# Reading a nanobody interface, one variant at a time

Our target is an allene oxide cyclase barrel-like domain-containing protein from Streptomyces: MANEVQGHYEVIRLHGDLTGTKRLNDGDPETGVGNKVLITEKLSRNGSKYGFSATMCTQAGGPLKPTPENPTTQLCSGVYNLDNGQVTWQNTLAVTREGVPAPWKTAITGGTGAYENARGYILVNGEKRDYTVYLVRTSSS

Our starting binder is a nanobody of 115 residues: QLQLVESGGGLVQAGGSMRLSCAASRNSINWNFGWHRQAPGKQRELVAKIYFENTKYADSVKGRFTISRDNTKNTVYLQMNSLKVEDTAVYYCAARYLLGEVPYWGQGTQVTVSS

This is the structural model for those sequences.
Amino acid sequence: MANEVQGHYEVIRLHGDLTGTKRLNDGDPETGVGNKVLITEKLSRNGSKYGFSATMCTQAGGPLKPTPENPTTQLCSGVYNLDNGQVTWQNTLAVTREGVPAPWKTAITGGTGAYENARGYILVNGEKRDYTVYLVRTSSS
Amino acid sequence: QLQLVESGGGLVQAGGSMRLSCAASRNSINWNFGWHRQAPGKQRELVAKIYFENTKYADSVKGRFTISRDNTKNTVYLQMNSLKVEDTAVYYCAARYLLGEVPYWGQGTQVTVSS
Repeated sequence: MANEVQGHYEVIRLHGDLTGTKRLNDGDPETGVGNKVLITEKLSRNGSKYGFSATMCTQAGGPLKPTPENPTTQLCSGVYNLDNGQVTWQNTLAVTREGVPAPWKTAITGGTGAYENARGYILVNGEKRDYTVYLVRTSSS
Repeated sequence: QLQLVESGGGLVQAGGSMRLSCAASRNSINWNFGWHRQAPGKQRELVAKIYFENTKYADSVKGRFTISRDNTKNTVYLQMNSLKVEDTAVYYCAARYLLGEVPYWGQGTQVTVSS
């Protein structure tokens, strides 16, 4: 499947269907710092299976009862395991009882296979679980 | 500002069935849901919870109650069969954002099981 091109980016549009979540409450019981959430998804492209993902978010700071003015800080990382290779990513999120306002960007930290030396970002619409991967095009010419 | 509205409660004879609904005010795809209940003079207790394909039930309701969700309608259901007088309580829907710690609660719906 040929990738869409927008300027100096190759673009891959993915949709995620959650297949599992797990909360590990191993952190500080007073603040929740150190608590983790593990998330898995099936990934589709144009309605067809294209891969799967795993994500881990750890609460790194903030109060047990966050507000928009004083949210928790979540450190998140994950991997998209796609048909032609892997894309890794990392970010932080400010999380409240309302969730995380969509959309947000997350940094691509690397990849394998077709995505070796990947650079760019992923635009995340968490409300729809839509992920637009913007890969910086590299040219040997 | 997720809002949860329970419905479907009322009076039912022991041995009967009833289905509760919990409608969420916005897209709930990233939210974990549960039903809790509180009988007079007792602590609120978990009845059932659901996230994606995974469900868990309190021992007192296993085999009689079924939790389910319809993400296209942002609605969670509790099917209650073989009801007992001991199931009489106010039933509350709870929802927590996938990464969050603190749930939202509905206002509750009364279920009364008469002998």

The site spans target strands carrying T21, R23, V37 and V95, and loops carrying K65, R97, E98 and E127. Numbering runs sequentially along each chain, with no antibody scheme. Every structure and binding effect here is computed, and none is measured in a laboratory.

Each variant is built on, and compared with, the best design so far, which we call the incumbent.

## N27R, G100D and V102G

In the binder, N27 grazes target E127, G100 hydrogen-bonds through its backbone to target R23, and V102 rests against target K65 and R97. With N27R, G100D and V102G, we likely have a poorer binder than the incumbent. The variant has no reliable pose, and we cannot single out a culprit.

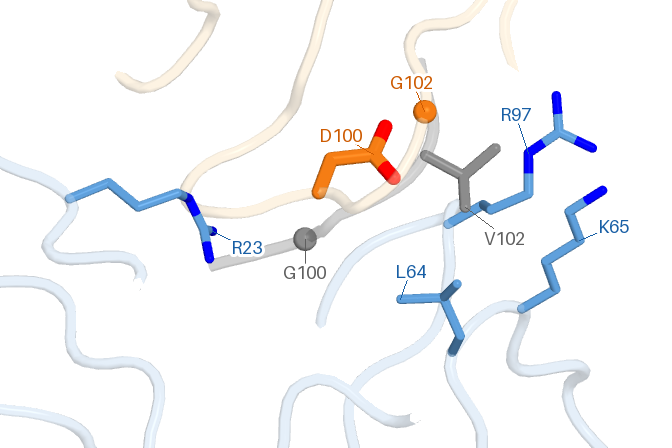
G100D and V102G overlaid on the earlier pose near target R23, K65 and R97, with old side chains gray, new ones orange and target residues blue. Here and below, any dashes link polar atoms that lie close in one sampled model; the text follows the consensus of the predictions, so the two can differ.

## G100R

Now take G100R alone, at the glycine whose backbone bonds to target R23. It leaves the nanobody a weaker binder in the prediction, with its placement uncertain. Perhaps this stretch of CDR3 needs glycine's small size or its backbone freedom.

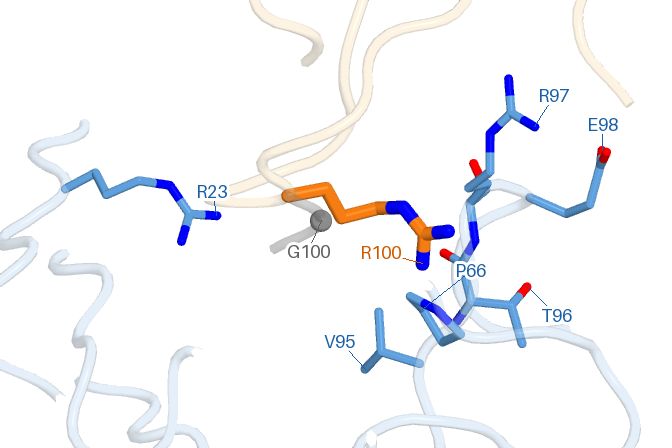
G100R overlaid on the earlier pose, with target R23, P66, V95 and R97.

## N30Y and G100E

Binder N30, in CDR1, hydrogen-bonds to the target's R129 and G126 backbone, while G100 bonds to target R23. As a result of N30Y and G100E, predicted affinity decreases. No trustworthy contacts emerge. Losing the glycine could suffice, though the bulky tyrosine may contribute.

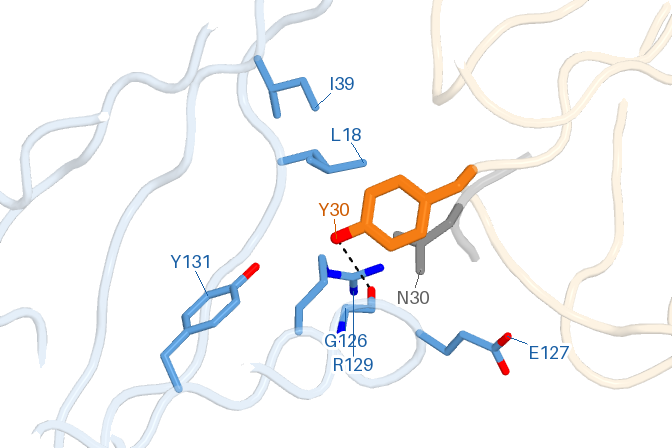
N30Y beside target G126, E127 and R129.

## N32T and Y104N

Binder N32 brushes target T21, and Y104 lies against target R97 and hydrogen-bonds to E98. For N32T with Y104N, the computed verdict is neutral, so we keep the starting design.

In a shifted pose, T32 hydrogen-bonds to target R23 and N104 to target R97. These new bonds may offset the loss of the ring.

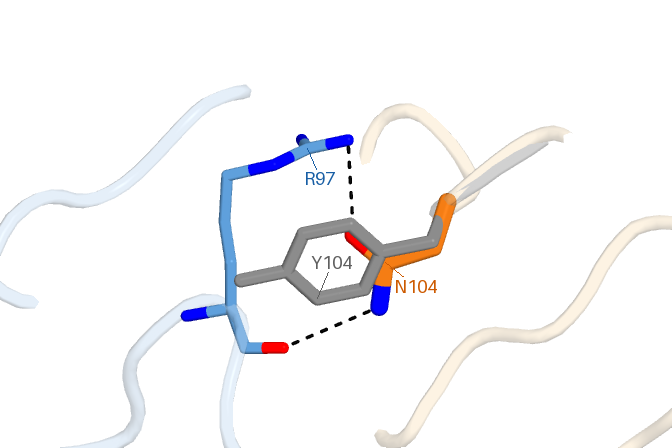
Y104N beside target R97, with the old binder overlaid on the new pose.

## Y51A, G100H and V102I

Binder Y51, in CDR2, leans on target T21, while G100 meets target R23 and V102 meets target K65 and R97. Introducing Y51A, G100H and V102I likely gives a poorer binder than the incumbent. Its pose is unresolved, and replacing the glycine is again one suspect among several.

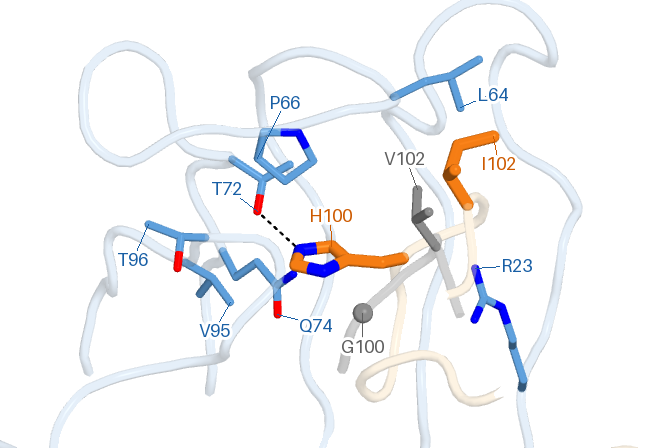
G100H and V102I among target R23, L64, P66 and V95.

## L98M

Binder L98 nestles against target T21, V37 and I39, with its backbone bonded to R23. L98M leaves us with a binder predicted to be about equally good, and the incumbent stays.

Methionine keeps the backbone bond and contacts target C57 instead, while neighboring binder L99 gains packing. One hydrophobic arrangement seems to substitute for another.

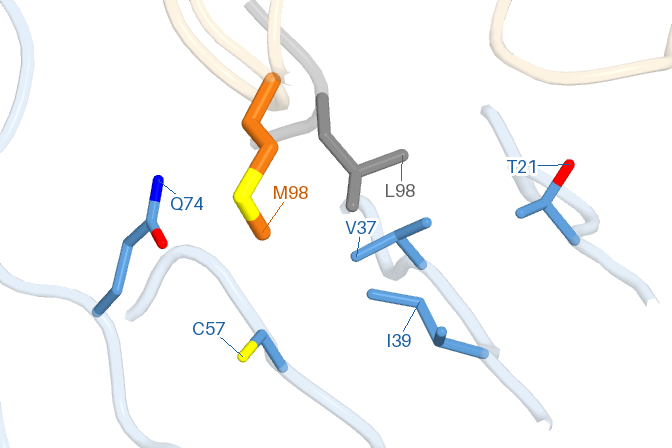
L98M among target T21, V37, I39 and C57.

## N32D, Y51H and V102D

Binder N32 and Y51 both lie by target T21, the former only just touching, and V102 sits against target K65 and R97. With N32D, Y51H and V102D, predicted affinity increases, and this variant becomes the incumbent.

The pose shifts. D32 forms a salt bridge with target R23, H51 hydrogen-bonds to the same arginine, and D102 pairs with target K65. Binder R96 also no longer sits close to the like charge of R23. Acids plausibly suit this basic surface, but no single mutation can claim the gain.

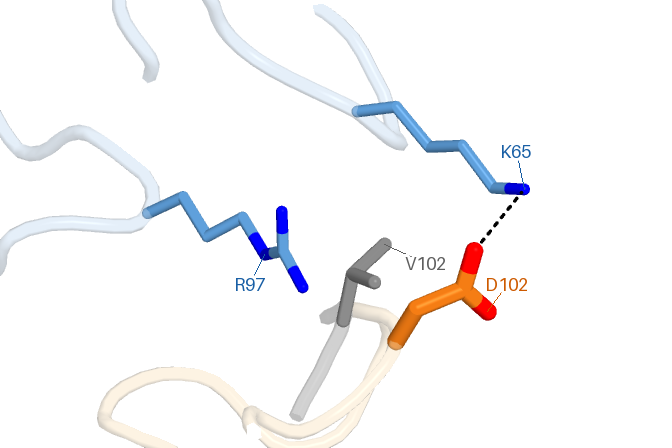
V102D with target K65 and R97, the old binder overlaid on the new pose.

## Y104D

Binder Y104 still lies against target R97 and hydrogen-bonds to E98. Looking at Y104D, the predicted verdict is strongly unfavorable, and no dependable pose remains.

Recall that the similarly sized asparagine is tolerated alongside N32T. The trouble may therefore be a negative charge beside target E98, beyond any lost packing.

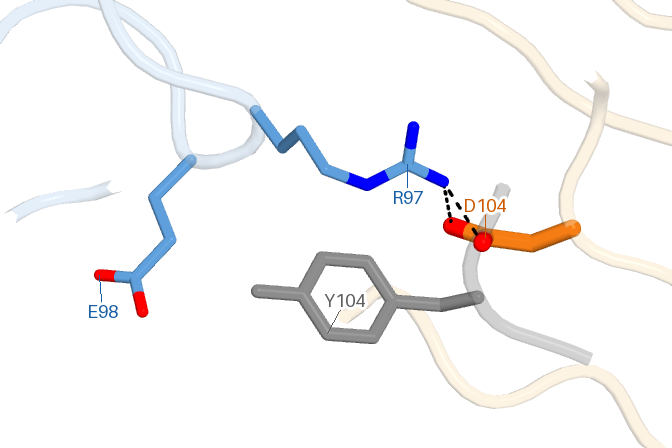
Y104D beside target R97 and E98.

## N30R and G100F

In this incumbent, binder N30 only skims target R23 and G126, and G100 skims target L64. N30R with G100F likely makes a far poorer binder, one we cannot place reliably. Arginine may be repelled by target R23, and phenylalanine may distort the loop. Even a glycine that touches little can matter for shape.

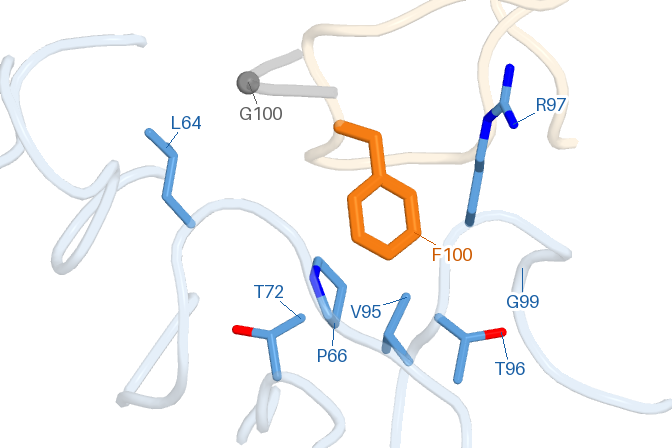
G100F overlaid on the earlier pose, near target L64, P66, V95 and R97.

## L99E

Binder L99 currently rests on target R23 and N25. L99E is predicted to leave the nanobody a weaker binder, without a clear pose. You might expect an acid to welcome a nearby arginine, but leucine's nonpolar packing appears to be worth more here.

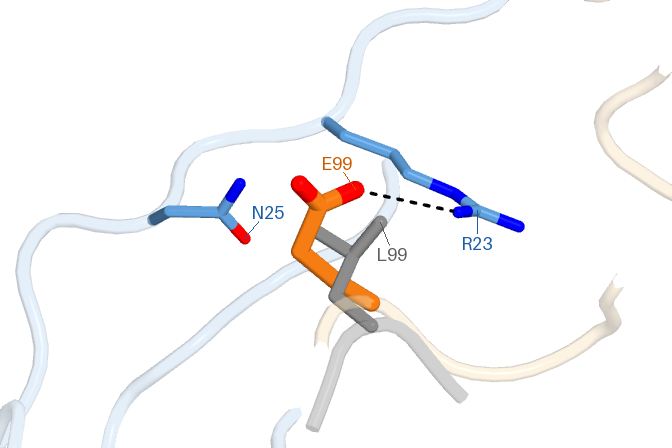
L99E beside target R23 and N25.

## R26S, N30P and E53R

Binder R26 makes a salt bridge with target E98 and bonds to its backbone. N30 lightly touches target R23 and G126, as E53 does target L18 and T21. As a result of R26S, N30P and E53R, computed affinity falls sharply.

The new contacts are uncertain. A lost salt bridge, a proline constraining CDR1 and a new positive charge in CDR2 are all possible causes.

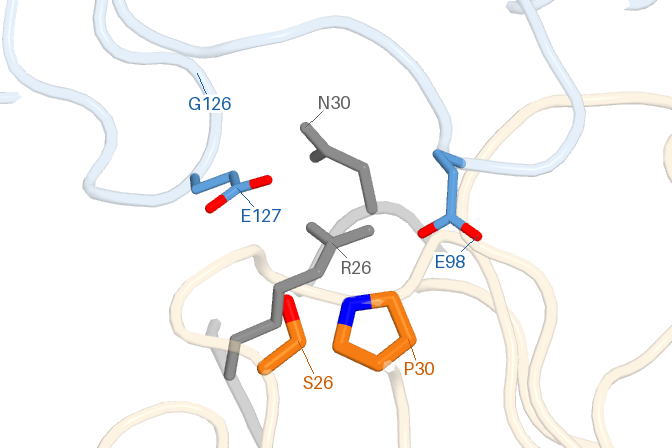
R26S and N30P overlaid on the earlier pose, with target E98, G126 and E127.

## Y97Q, E101Q and Y104D

Binder Y97 covers target V95, G99 and V100. Binder E101 lies against target P66 and R97, and Y104 engages target R97 and E98. For Y97Q, E101Q and Y104D, the modelled verdict is unfavorable, with no settled pose. Since Y104D is harmful alone, we learn little about its companions.

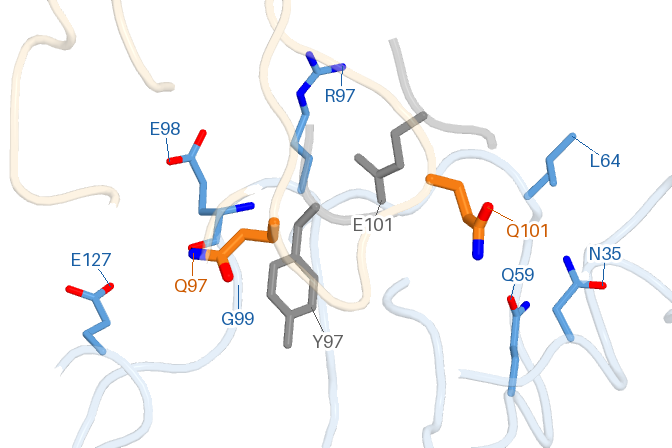
Y97Q and E101Q among target N35, L64, R97 and G99.

## N27H, W31Y and D102R

Binder N27 contacts target E127, W31 contacts target E98, and D102 pairs with target K65 while its backbone bonds to R97. With N27H, W31Y and D102R, binding is likely on par with the incumbent, which we keep.

The pose moves. H27 only grazes target E127, Y31 bonds to the backbone of target R97, and R102 lies against target K65 and R97 despite their shared charge. Either the acid at 102 is dispensable or the other changes compensate.

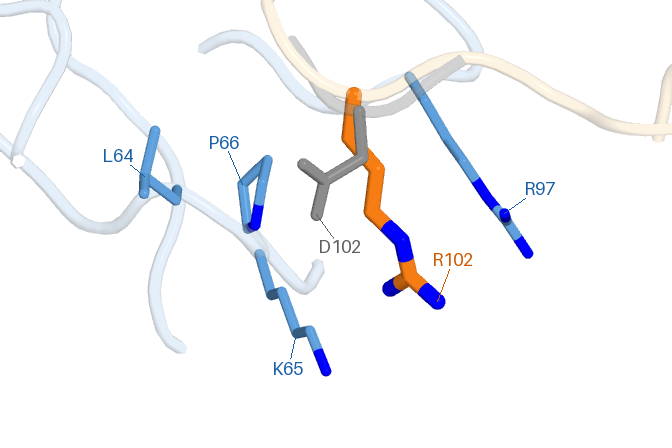
D102R near target K65 and R97, with the old binder overlaid on the new pose.

## E53M, N54Q and Y104L

Binder E53 brushes target L18 and T21, N54 hydrogen-bonds to that threonine's backbone, and Y104 holds target R97 and E98. E53M, N54Q and Y104L leave a much weaker predicted binder, whose position is unclear.

Leucine cannot make tyrosine's side-chain hydrogen bond, and glutamine may be too long for asparagine's. Either could matter.

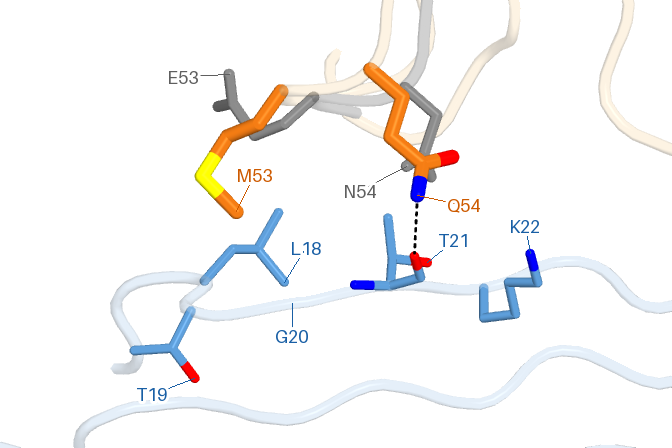
N54Q and E53M along target L18 through K22.

## H51F and F52H

Binder H51 touches and hydrogen-bonds to target R23, while F52 sits on target L18, T21 and I39. Following H51F and F52H, expected affinity increases, and we carry both forward.

F51 now lies against target R23 and V37. H52 keeps target L18 and T21 but lets go of I39. The pair may fit the strands better, though we cannot separate their contributions.

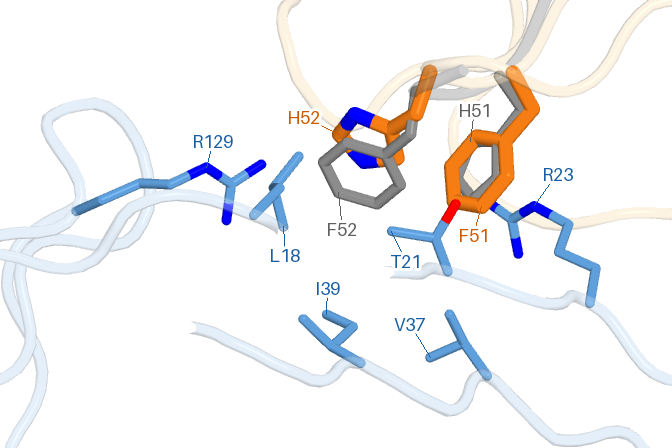
H51F and F52H with target L18, T21, R23, V37 and I39.

## I29V and D102N

Binder I29 touches target E127, and D102 has its salt bridge to target K65 and backbone bond to R97. Looking at I29V and D102N, the predicted verdict is neutral, so neither is kept.

V29 preserves its contact, whereas N102 scarcely reaches either partner. Again, the salt bridge at 102 seems to be optional.

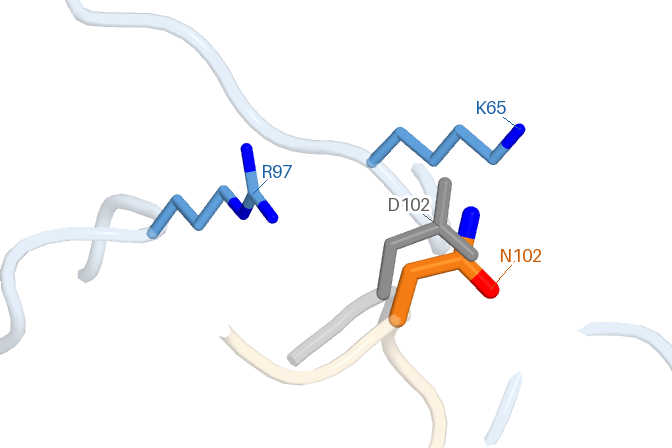
D102N beside target K65 and R97.

## F51D

Binder F51 presses its ring against target R23 and V37. With F51D, we likely have a far better binder than the incumbent, and it takes over.

Yet D51 only grazes target T21 and R23, so its direct contacts do not explain the gain. The pose shifts: binder R26 gains a salt bridge with target E127, which binder N27 and I29 release, and H52 reaches target G20. That repositioning, or longer-range attraction to R23, may be responsible.

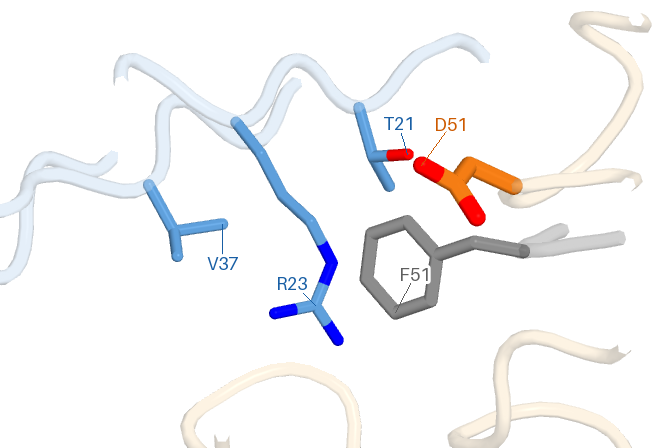
F51D near target T21, R23 and V37.

## Y97F and P103N

Binder Y97 rests on target V95 and G99 and bonds through its backbone to R23, while P103 just meets target R97. Y97F and P103N leave an equally good binder by prediction, and the incumbent stands.

F97 retains those contacts, suggesting the hydroxyl adds little. N103 gains a backbone hydrogen bond to target R97, with no evident net benefit.

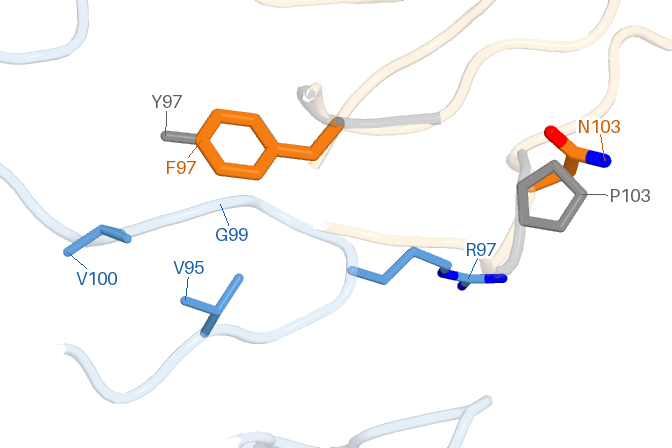
Y97F and P103N with target V95, R97, G99 and V100.

## What this target wants from a binder

The best design overall is the F51D variant: QLQLVESGGGLVQAGGSMRLSCAASRNSINWDFGWHRQAPGKQRELVAKIDHENTKYADSVKGRFTISRDNTKNTVYLQMNSLKVEDTAVYYCAARYLLGEDPYWGQGTQVTVSS

Relative to the start, it carries N32D, Y51D, F52H and V102D. It is predicted to bind far better, and its interface is modelled with confidence.

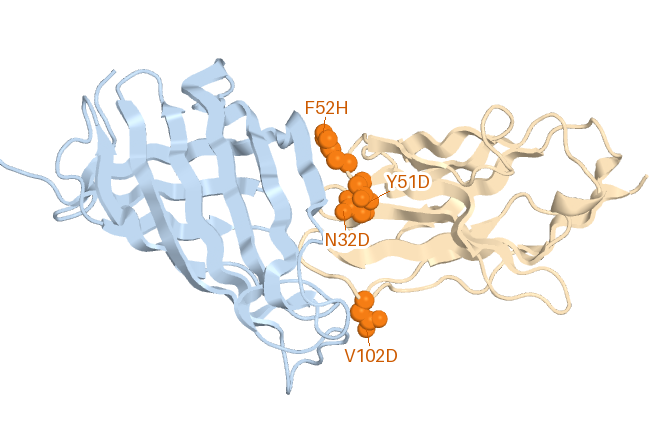
The whole final complex, with the target pale blue, the binder pale orange and side chains that differ from the start as orange spheres.

The predictions favor a binder organized around target R23. The backbones of binder Y97, L98 and G100 hydrogen-bond to it, and D32 and E101 supply salt bridges. Aspartate nearby at binder position 51 gives the one gain we can assign to a single mutation.

Around that center, they favor hydrophobic side chains in CDR3: an aromatic at 97 against target V95, leucine or methionine at 98, and leucine at 99 against target V37 and C57. At the edges, binder H52 and N54 follow the target strand from L18 to T21, R26 and N30 reach target E127 and R129 respectively, and Y104 engages target R97 and E98. Binder position 102 appears forgiving.

As for what to avoid, the predictions disfavor glutamate at binder position 99, aspartate at 104, and every variant that replaces G100, although only arginine is tested there alone. Negative charge seems to suit this target in particular places, provided the packing and shape of CDR3 are preserved.